How does a binder take hold of a greasy patch whose rim is charged and polar? That is the problem posed by this site on a bacterial HTH cro/C1-type domain-containing protein, where leucine and methionine lie among charged side chains and loop backbone in need of hydrogen bonds. Our binder is a nanobody, numbered sequentially along its chain, as is the target. Every structure and binding outcome here is predicted by computation, and none is measured.

The target: MRTANEIVSKLKEHQPSTPSKWRENAEWRMANKPWLRYSQRIAMMMLDRMEELHMSQKQLAELMGCSQQYVSKVLKGQENLSLETLSKIERCLNLQIISEPVMV

The starting nanobody: QWQLVESGGGLVQAGGSLRLSCTASGFTFSDNKLGWYRQTAGNEREWVAFIADTGRTAYADSVKGRFTISRDNAKNTVYLQMNSLKPEDTAVYYCAAAVSTGGRRGEYWGQGTPVTVSS

Co-folded model of the target and the binder:
Amino acid sequence: MRTANEIVSKLKEHQPSTPSKWRENAEWRMANKPWLRYSQRIAMMMLDRMEELHMSQKQLAELMGCSQQYVSKVLKGQENLSLETLSKIERCLNLQIISEPVMV
Amino acid sequence: QWQLVESGGGLVQAGGSLRLSCTASGFTFSDNKLGWYRQTAGNEREWVAFIADTGRTAYADSVKGRFTISRDNAKNTVYLQMNSLKPEDTAVYYCAAAVSTGGRRGEYWGQGTPVTVSS
């Protein structure tokens, strides 16, 4: 399981900017939009699964029924994702993002 | 018991066609992503084609335009139509269904059907 710092490091690969400006913006977002950690983790889970499959953003977009631009946007880890979008991500990539309680 | 059974593999000359079928028993496909993977000797299993529960499809670049995935939910069957076959398509082909029950994600696999494309 990756830590929050590992998630931020991986996402830097997809958000070109100067290092100090990027760090300042990321720290502000984490302090002011605490839900962003979920969006960033989901983006990393998607990137990991796509890498395992060798699946392009275009191929995922075709499967999801959305634009490649939208997939790229989601993968930046800054989107406030709807439950509908999460369901599509889970089904298209066979991911478990939302855990349900154990019934034992 | 949940089970996937592939059929339709065999030997075919380059340029030929085959249609693979995969039938499920013990569960229904309706809300699941279905797919075909293949494995060549000495390599990792790679995805070939996926079909979402919505009917939308995606293909690996190596097969796009030549292969077509489809599903028939009434027959609990997914198909892979393979046209313009090349020797590089020689592999064991596996059907897979992504499922979620009781809040758990699982993937069921068939035993595979071998396809050999001769030059």

At the outset, the nanobody's framework residue W47 and CDR2 residues F50, A52, R56 and A58 together cover target L53, M55 and L63, while CDR3 runs along the target loop from N94 to Q96. Each candidate is made from the best design so far, the template, and compared with it.

Binder D53, in CDR2, forms a salt bridge with target R91, and G106, in CDR3, grazes target N94. Does D53E with G106S improve binding? No, predicted binding is far worse, and the nanobody cannot be placed reliably. Glutamate keeps the charge but may be too long for the bridge, though the serine could also contribute.

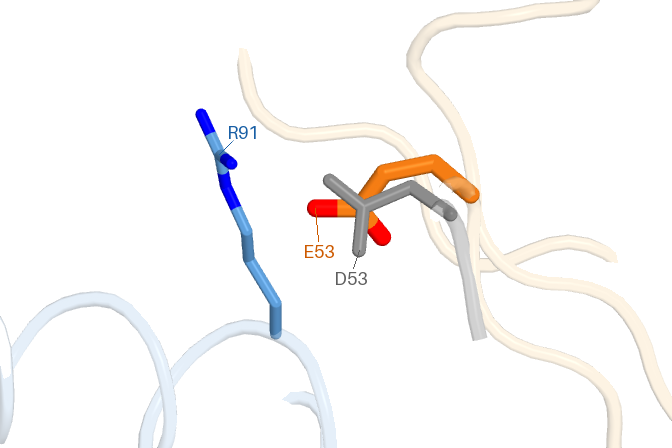
D53E beside target R91, laid onto the template's pose, with the old side chain gray, the new one orange and the target blue. Here and below, any dashes link polar atoms that lie close in one sampled model; the text counts only contacts that most of the models share.

T54 in CDR2 brushes target L63, and E107 in CDR3 lightly meets target R49 and N94. Would T54L with E107Y hurt binding? Yes, it is predicted to hurt badly, leaving no dependable model of the complex. Added bulk at the rim, or the loss of a negative charge near target R49, might be responsible.

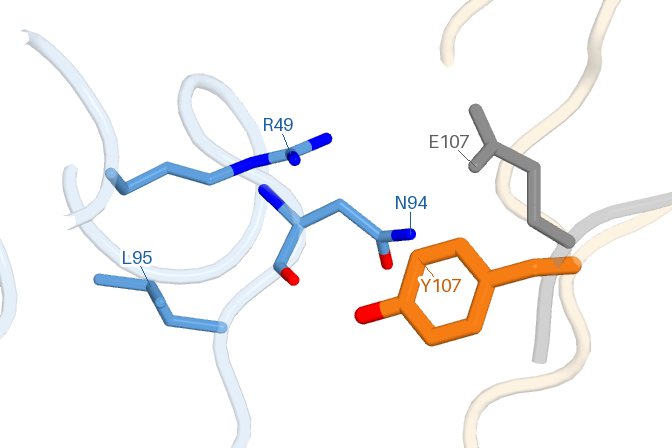
E107Y laid onto the template's pose, with target R49, N94 and L95.

In CDR3, the backbone of G103 hydrogen-bonds to target Q96, which binder R104 only skims. What is the verdict on G103R with R104L? Strongly detrimental in the prediction, with no clear binding position. Glycine permits backbone angles that other residues resist, so arginine may distort this turn, although the pair does not isolate that effect.

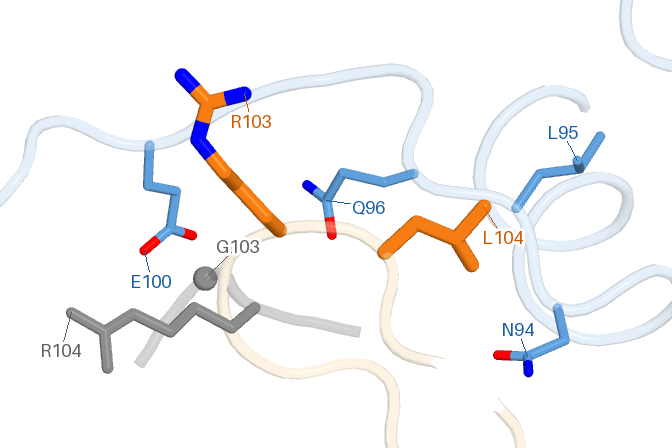
G103R and R104L laid onto the template's pose, with target N94, L95, Q96 and E100.

Binder F50 rests against target L53, M55 and L63, while binder G106 hardly reaches target N94. Suppose F50Y and G106F are present: is this a poorer binder? Yes, a far poorer one is predicted, and its placement is uncertain. Tyrosine may bury a hydroxyl among side chains that offer it little, and phenylalanine may crowd CDR3.

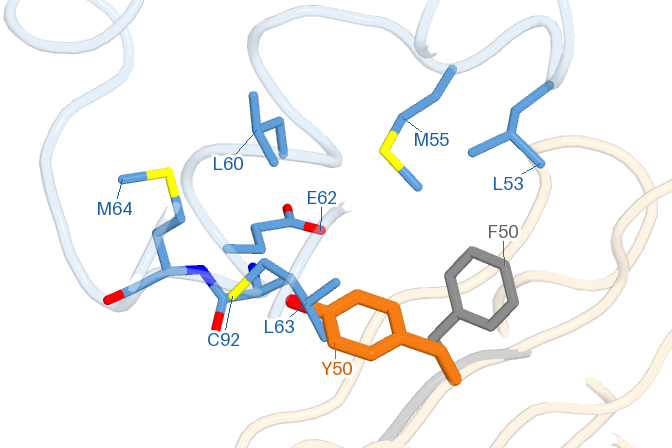
F50Y laid onto the template's pose, among target residues including L53, M55 and L63.

I51 in CDR2 grazes target L63. R105 in CDR3 lies along target N94, L95 and Q96, with its backbone hydrogen-bonded to Q96. Is the I51W and R105N candidate better, worse or the same? Far worse, by prediction, and its contacts cannot be trusted. Asparagine probably covers less of the loop, while tryptophan may disturb the nanobody's own packing.

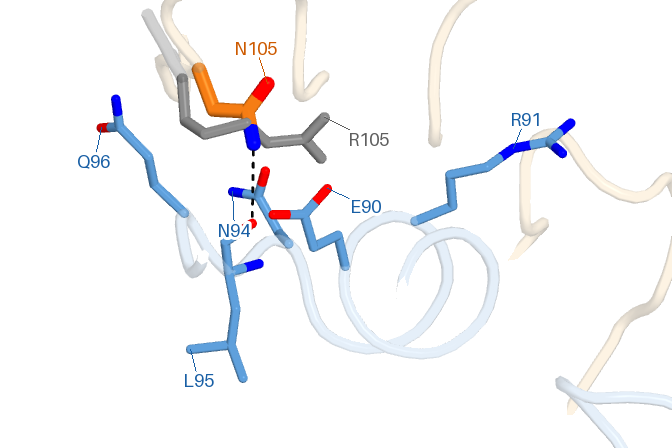
R105N with target E90, R91, N94, L95 and Q96.

D31 in CDR1 just reaches target R91, and R56 in CDR2 leans on target L63 and G65. Following D31S and R56D, how does the nanobody compare with the template? It is predicted to bind far worse, with no settled orientation. Aspartate reverses arginine's charge and lacks its long hydrocarbon stem, either of which could matter, as could losing D31.

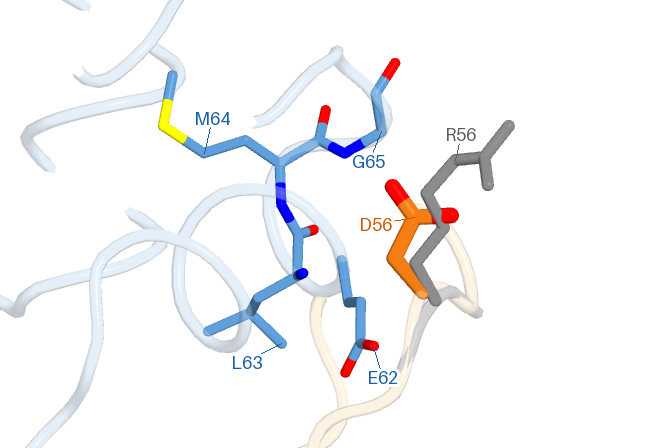
R56D laid onto the template's pose, with target E62, L63, M64 and G65.

Binder R56 and A58 both press on target L63, and R56 also meets target G65. Does the gentler pair R56K and A58V improve binding? No, the prediction is again far worse and gives no reliable complex. Keeping the positive charge is not enough here: perhaps arginine's shape matters, or valine is too large for the alanine's space.

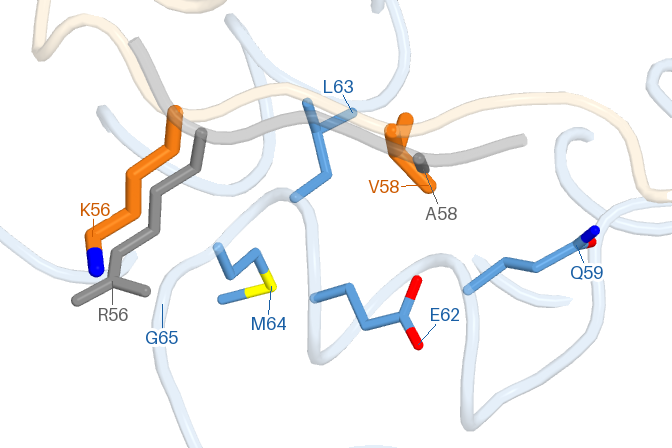
R56K and A58V with target Q59, E62, L63, M64 and G65.

Binder F50 covers the target's hydrophobic patch, and binder R105 follows the target loop from N94 to Q96. Would F50Y with R105H hurt binding? Yes, a large loss is expected, and no convincing arrangement emerges. Both regions may suffer at once, with a hydroxyl entering the patch and a short ring replacing arginine's long reach.

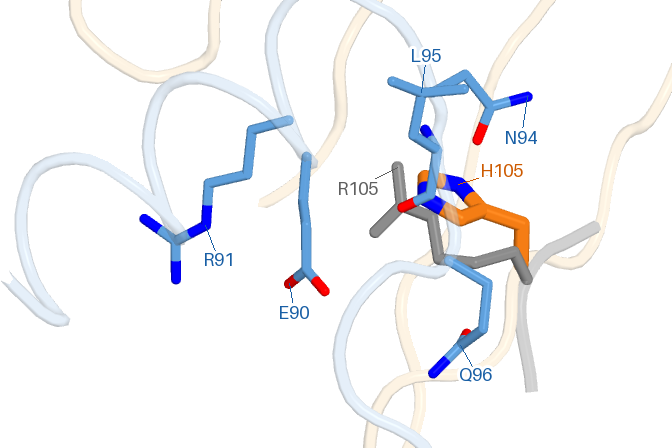
R105H laid onto the template's pose, with target E90, R91, N94, L95 and Q96.

In CDR3, R104 skims target Q96 and G106 skims target N94. The verdict on R104K with G106S? Neutral in the prediction, so the starting design remains the template. Both new residues keep those light contacts, though binder R105 stops packing against Q96. Serine seems tolerable at 106, which casts more suspicion on D53E in the first candidate.

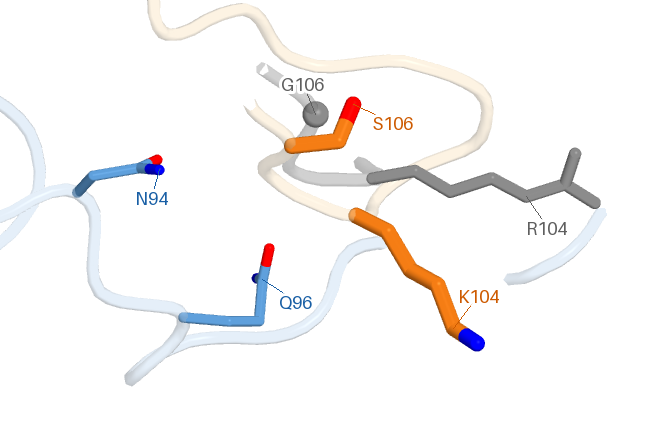
R104K and G106S with target N94 and Q96.

Also in CDR3, A98 sits against target N94, while S100 has no lasting contact with the target. Suppose A98S and S100Y are present: does the nanobody become a poorer binder? No, it is predicted to be a better one, and both substitutions enter the template. S98 still meets N94, and Y100 just reaches target Q96 and E100, although binder R105 no longer packs against Q96. Tyrosine's reach may help, as may a hydroxyl beside the asparagine, but neither earns the credit alone.

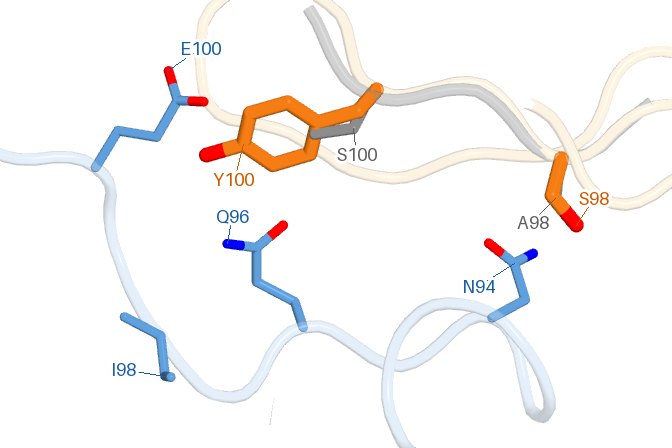
A98S and S100Y with target N94, Q96, I98 and E100.

K33 in CDR1 lies against target C92, and binder Y100 brushes target Q96 and E100. Is the K33M and Y100T candidate better, worse or the same as this new template? Worse, as modelled. M33 meets target L63 and C92, and binder R105 regains its packing on Q96, but T100 holds no steady contact. Binder A52 also leaves L63, and binder D31 loses a backbone hydrogen bond to target R91. Those losses apparently outweigh the gains.

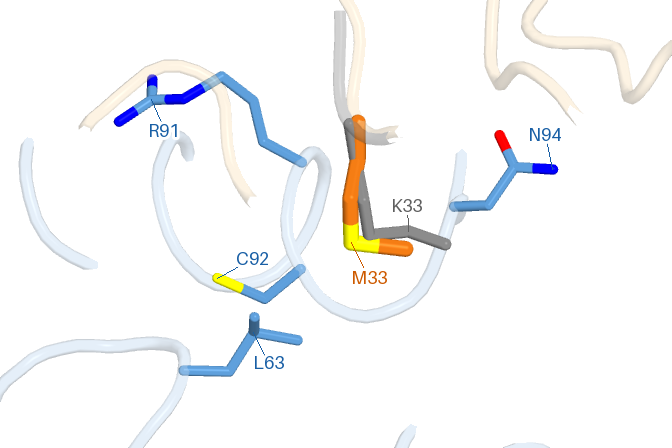
K33M with target L63, R91, C92 and N94.

In the template, the backbone of binder D31 bonds to target R91, and binder Y100 grazes target Q96 and E100. Following D31G and Y100L, how does binding compare? It is computed to be far worse, with no trustworthy placement. Glycine may loosen CDR1, and leucine offers no polar group to the target's glutamine and glutamate.

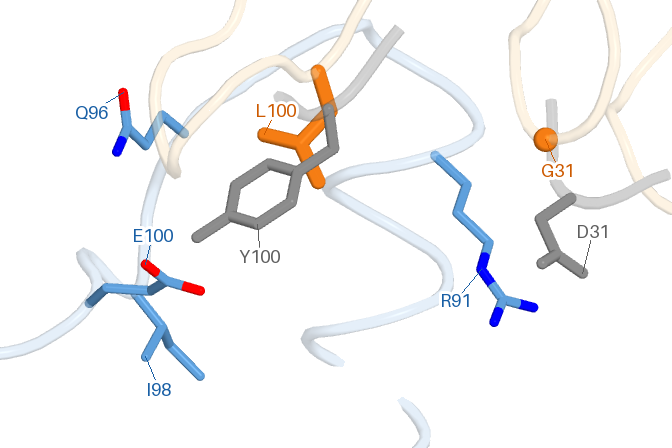
D31G and Y100L with target R91, Q96, I98 and E100.

Binder K33 contacts target C92, and binder S98 contacts target N94. Does K33M with S98A improve binding? No, it is predicted to be roughly neutral, and the template stays. M33 adds contact with target L63 as binder A52 loses it, and A98 keeps N94. Binder R105 packs against target Q96 again, and the G106 backbone bonds to N94. These changes may cancel. Since K33M is tolerated here, Y100T looks the likelier cause of the decline when those two are paired.

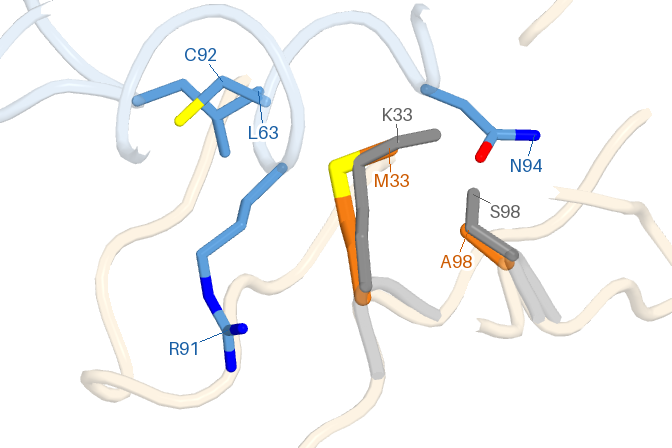
K33M and S98A with target L63, R91, C92 and N94.

The backbone of Y59, in CDR2, bonds to target Q59. Binder R105 now lies along target E90, N94 and L95, bonding to the L95 backbone and, through its own backbone, to target Q96. Would Y59L with R105S hurt? Yes, severely, according to the prediction, which finds no secure fit. Serine probably cannot span the loop as arginine does, though leucine might also shift the end of CDR2.

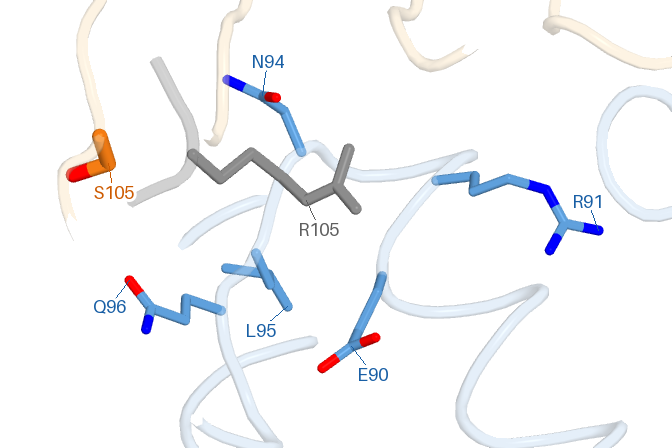
R105S with target E90, R91, N94, L95 and Q96.

Within CDR1, D31 makes its backbone bond to target R91 and K33 touches target C92. What is the verdict on D31G with K33M? Strongly detrimental, as computed. G31 has no lasting contact, M33 settles against target L53 and L93 instead, and binder A52 loses target L63. Both candidates carrying D31G fall far behind, suggesting that the aspartate helps hold CDR1 in shape.

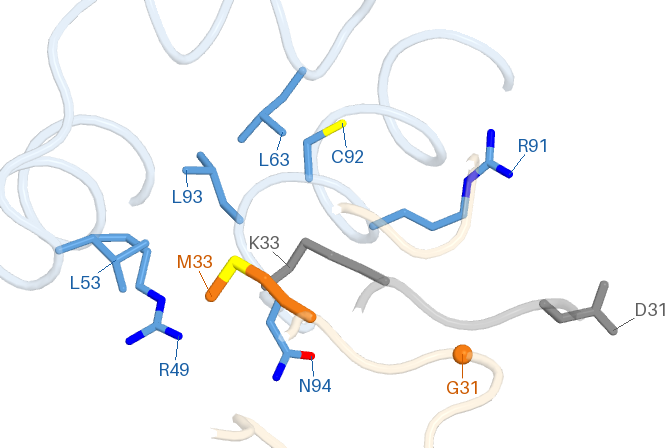
D31G and K33M with target residues including L53, L63, R91, C92 and L93.

Binder T54 has no steady target contact in this template, while S98 rests on target N94. Suppose T54S and S98A are present: is the binder poorer? Yes, it is predicted to be. S54 grazes target L63, A98 keeps N94, and binder R105 gains packing against target Q96. These contacts do not explain the decline, and S98A is tolerated alongside K33M, so we cannot simply blame the lost hydroxyl.

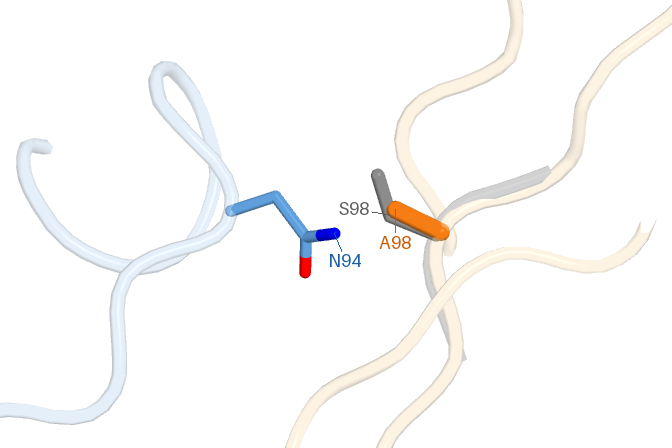
S98A beside target N94.

In CDR2, I51 lightly meets target L63, and R56 lies over target L63 and G65. Is the I51P and R56E candidate better, worse or the same? Far worse in the prediction, with its position unresolved. Proline may disrupt the strand that carries binder F50, and glutamate may be repelled by nearby target E62.

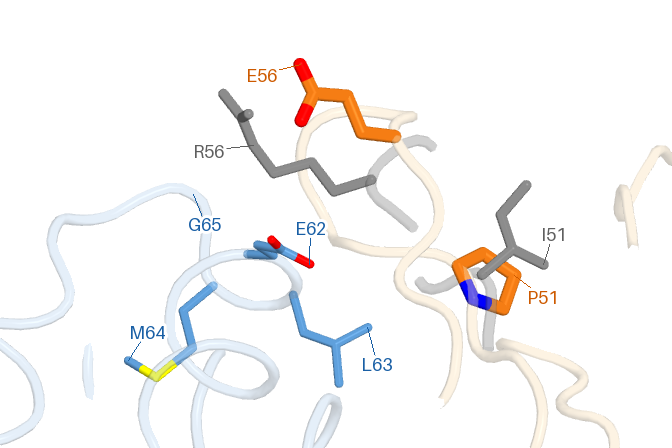
I51P and R56E with target E62, L63, M64 and G65.

Binder R56 covers target L63 and G65, while binder E107 only brushes target N94. Following R56V and E107Y, how does the nanobody compare with the template? It is expected to bind far worse, and no dependable complex results. Valine is hydrophobic but may lack the reach. E107Y also appears in an earlier steep decline, so either substitution could be responsible.

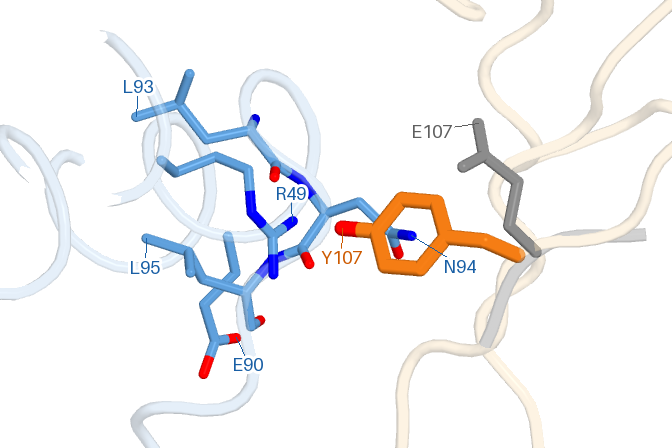
E107Y laid onto the template's pose, with target R49, E90, L93, N94 and L95.

Binder K33 sits against target C92, and binder A52 against target L63. Does K33R with A52M improve binding? Yes, predicted binding is far better, and this candidate becomes the template. R33 hydrogen-bonds to the backbone of C92, while M52 spans target L63, R91 and C92. In CDR3, Y100 gains a hydrogen bond to target E100, and the G106 backbone gains one to target N94. Methionine plausibly fills space that alanine leaves between two target helices, while arginine may satisfy a carbonyl near a helix end. Their separate contributions are unknown.

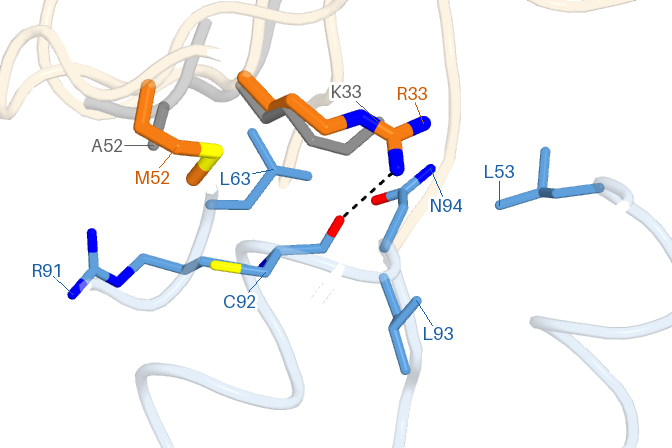
K33R and A52M with target L53, L63, R91, C92, L93 and N94.

The best design of the series therefore carries K33R, A52M, A98S and S100Y. It is predicted to bind far better than the starting nanobody, and its interface is modelled with confidence.

Its sequence: QWQLVESGGGLVQAGGSLRLSCTASGFTFSDNRLGWYRQTAGNEREWVAFIMDTGRTAYADSVKGRFTISRDNAKNTVYLQMNSLKPEDTAVYYCAASVYTGGRRGEYWGQGTPVTVSS

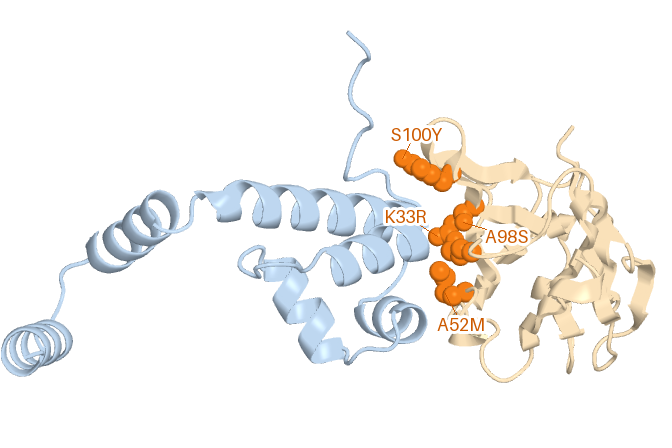
The whole final complex, with the target pale blue, the binder pale orange and the side chains that differ from the start as orange spheres.

So what does this target want from a binder? The predictions favor hydrophobic cover over target L53, M55 and L63: aromatic W47 and F50, a small A58, the long stem of R56, and a flexible methionine at 52 that reaches across to target R91 and C92. Around that center they favor polar partners of suitable length, with binder R33 at the backbone of target C92, binder D53 at target R91, binder Y59's backbone and D61 at target Q59, and binder K64 at target E62.

Along the target's loop, they favor a CDR3 with a small residue at 98, a tyrosine at 100 that can bond to target E100, glycine at 103 and a long arginine at 105. Mild substitutions at binder 104 and 106 appear tolerated.

They disfavor candidates that replace binder R56 or R105, add a hydroxyl to F50, lengthen D53, or put glycine at 31, tryptophan or proline at 51, or tyrosine at 107. Because the substitutions come in pairs, each warning is an inference, firmest where it recurs with different partners, as it does for the arginines at 56 and 105.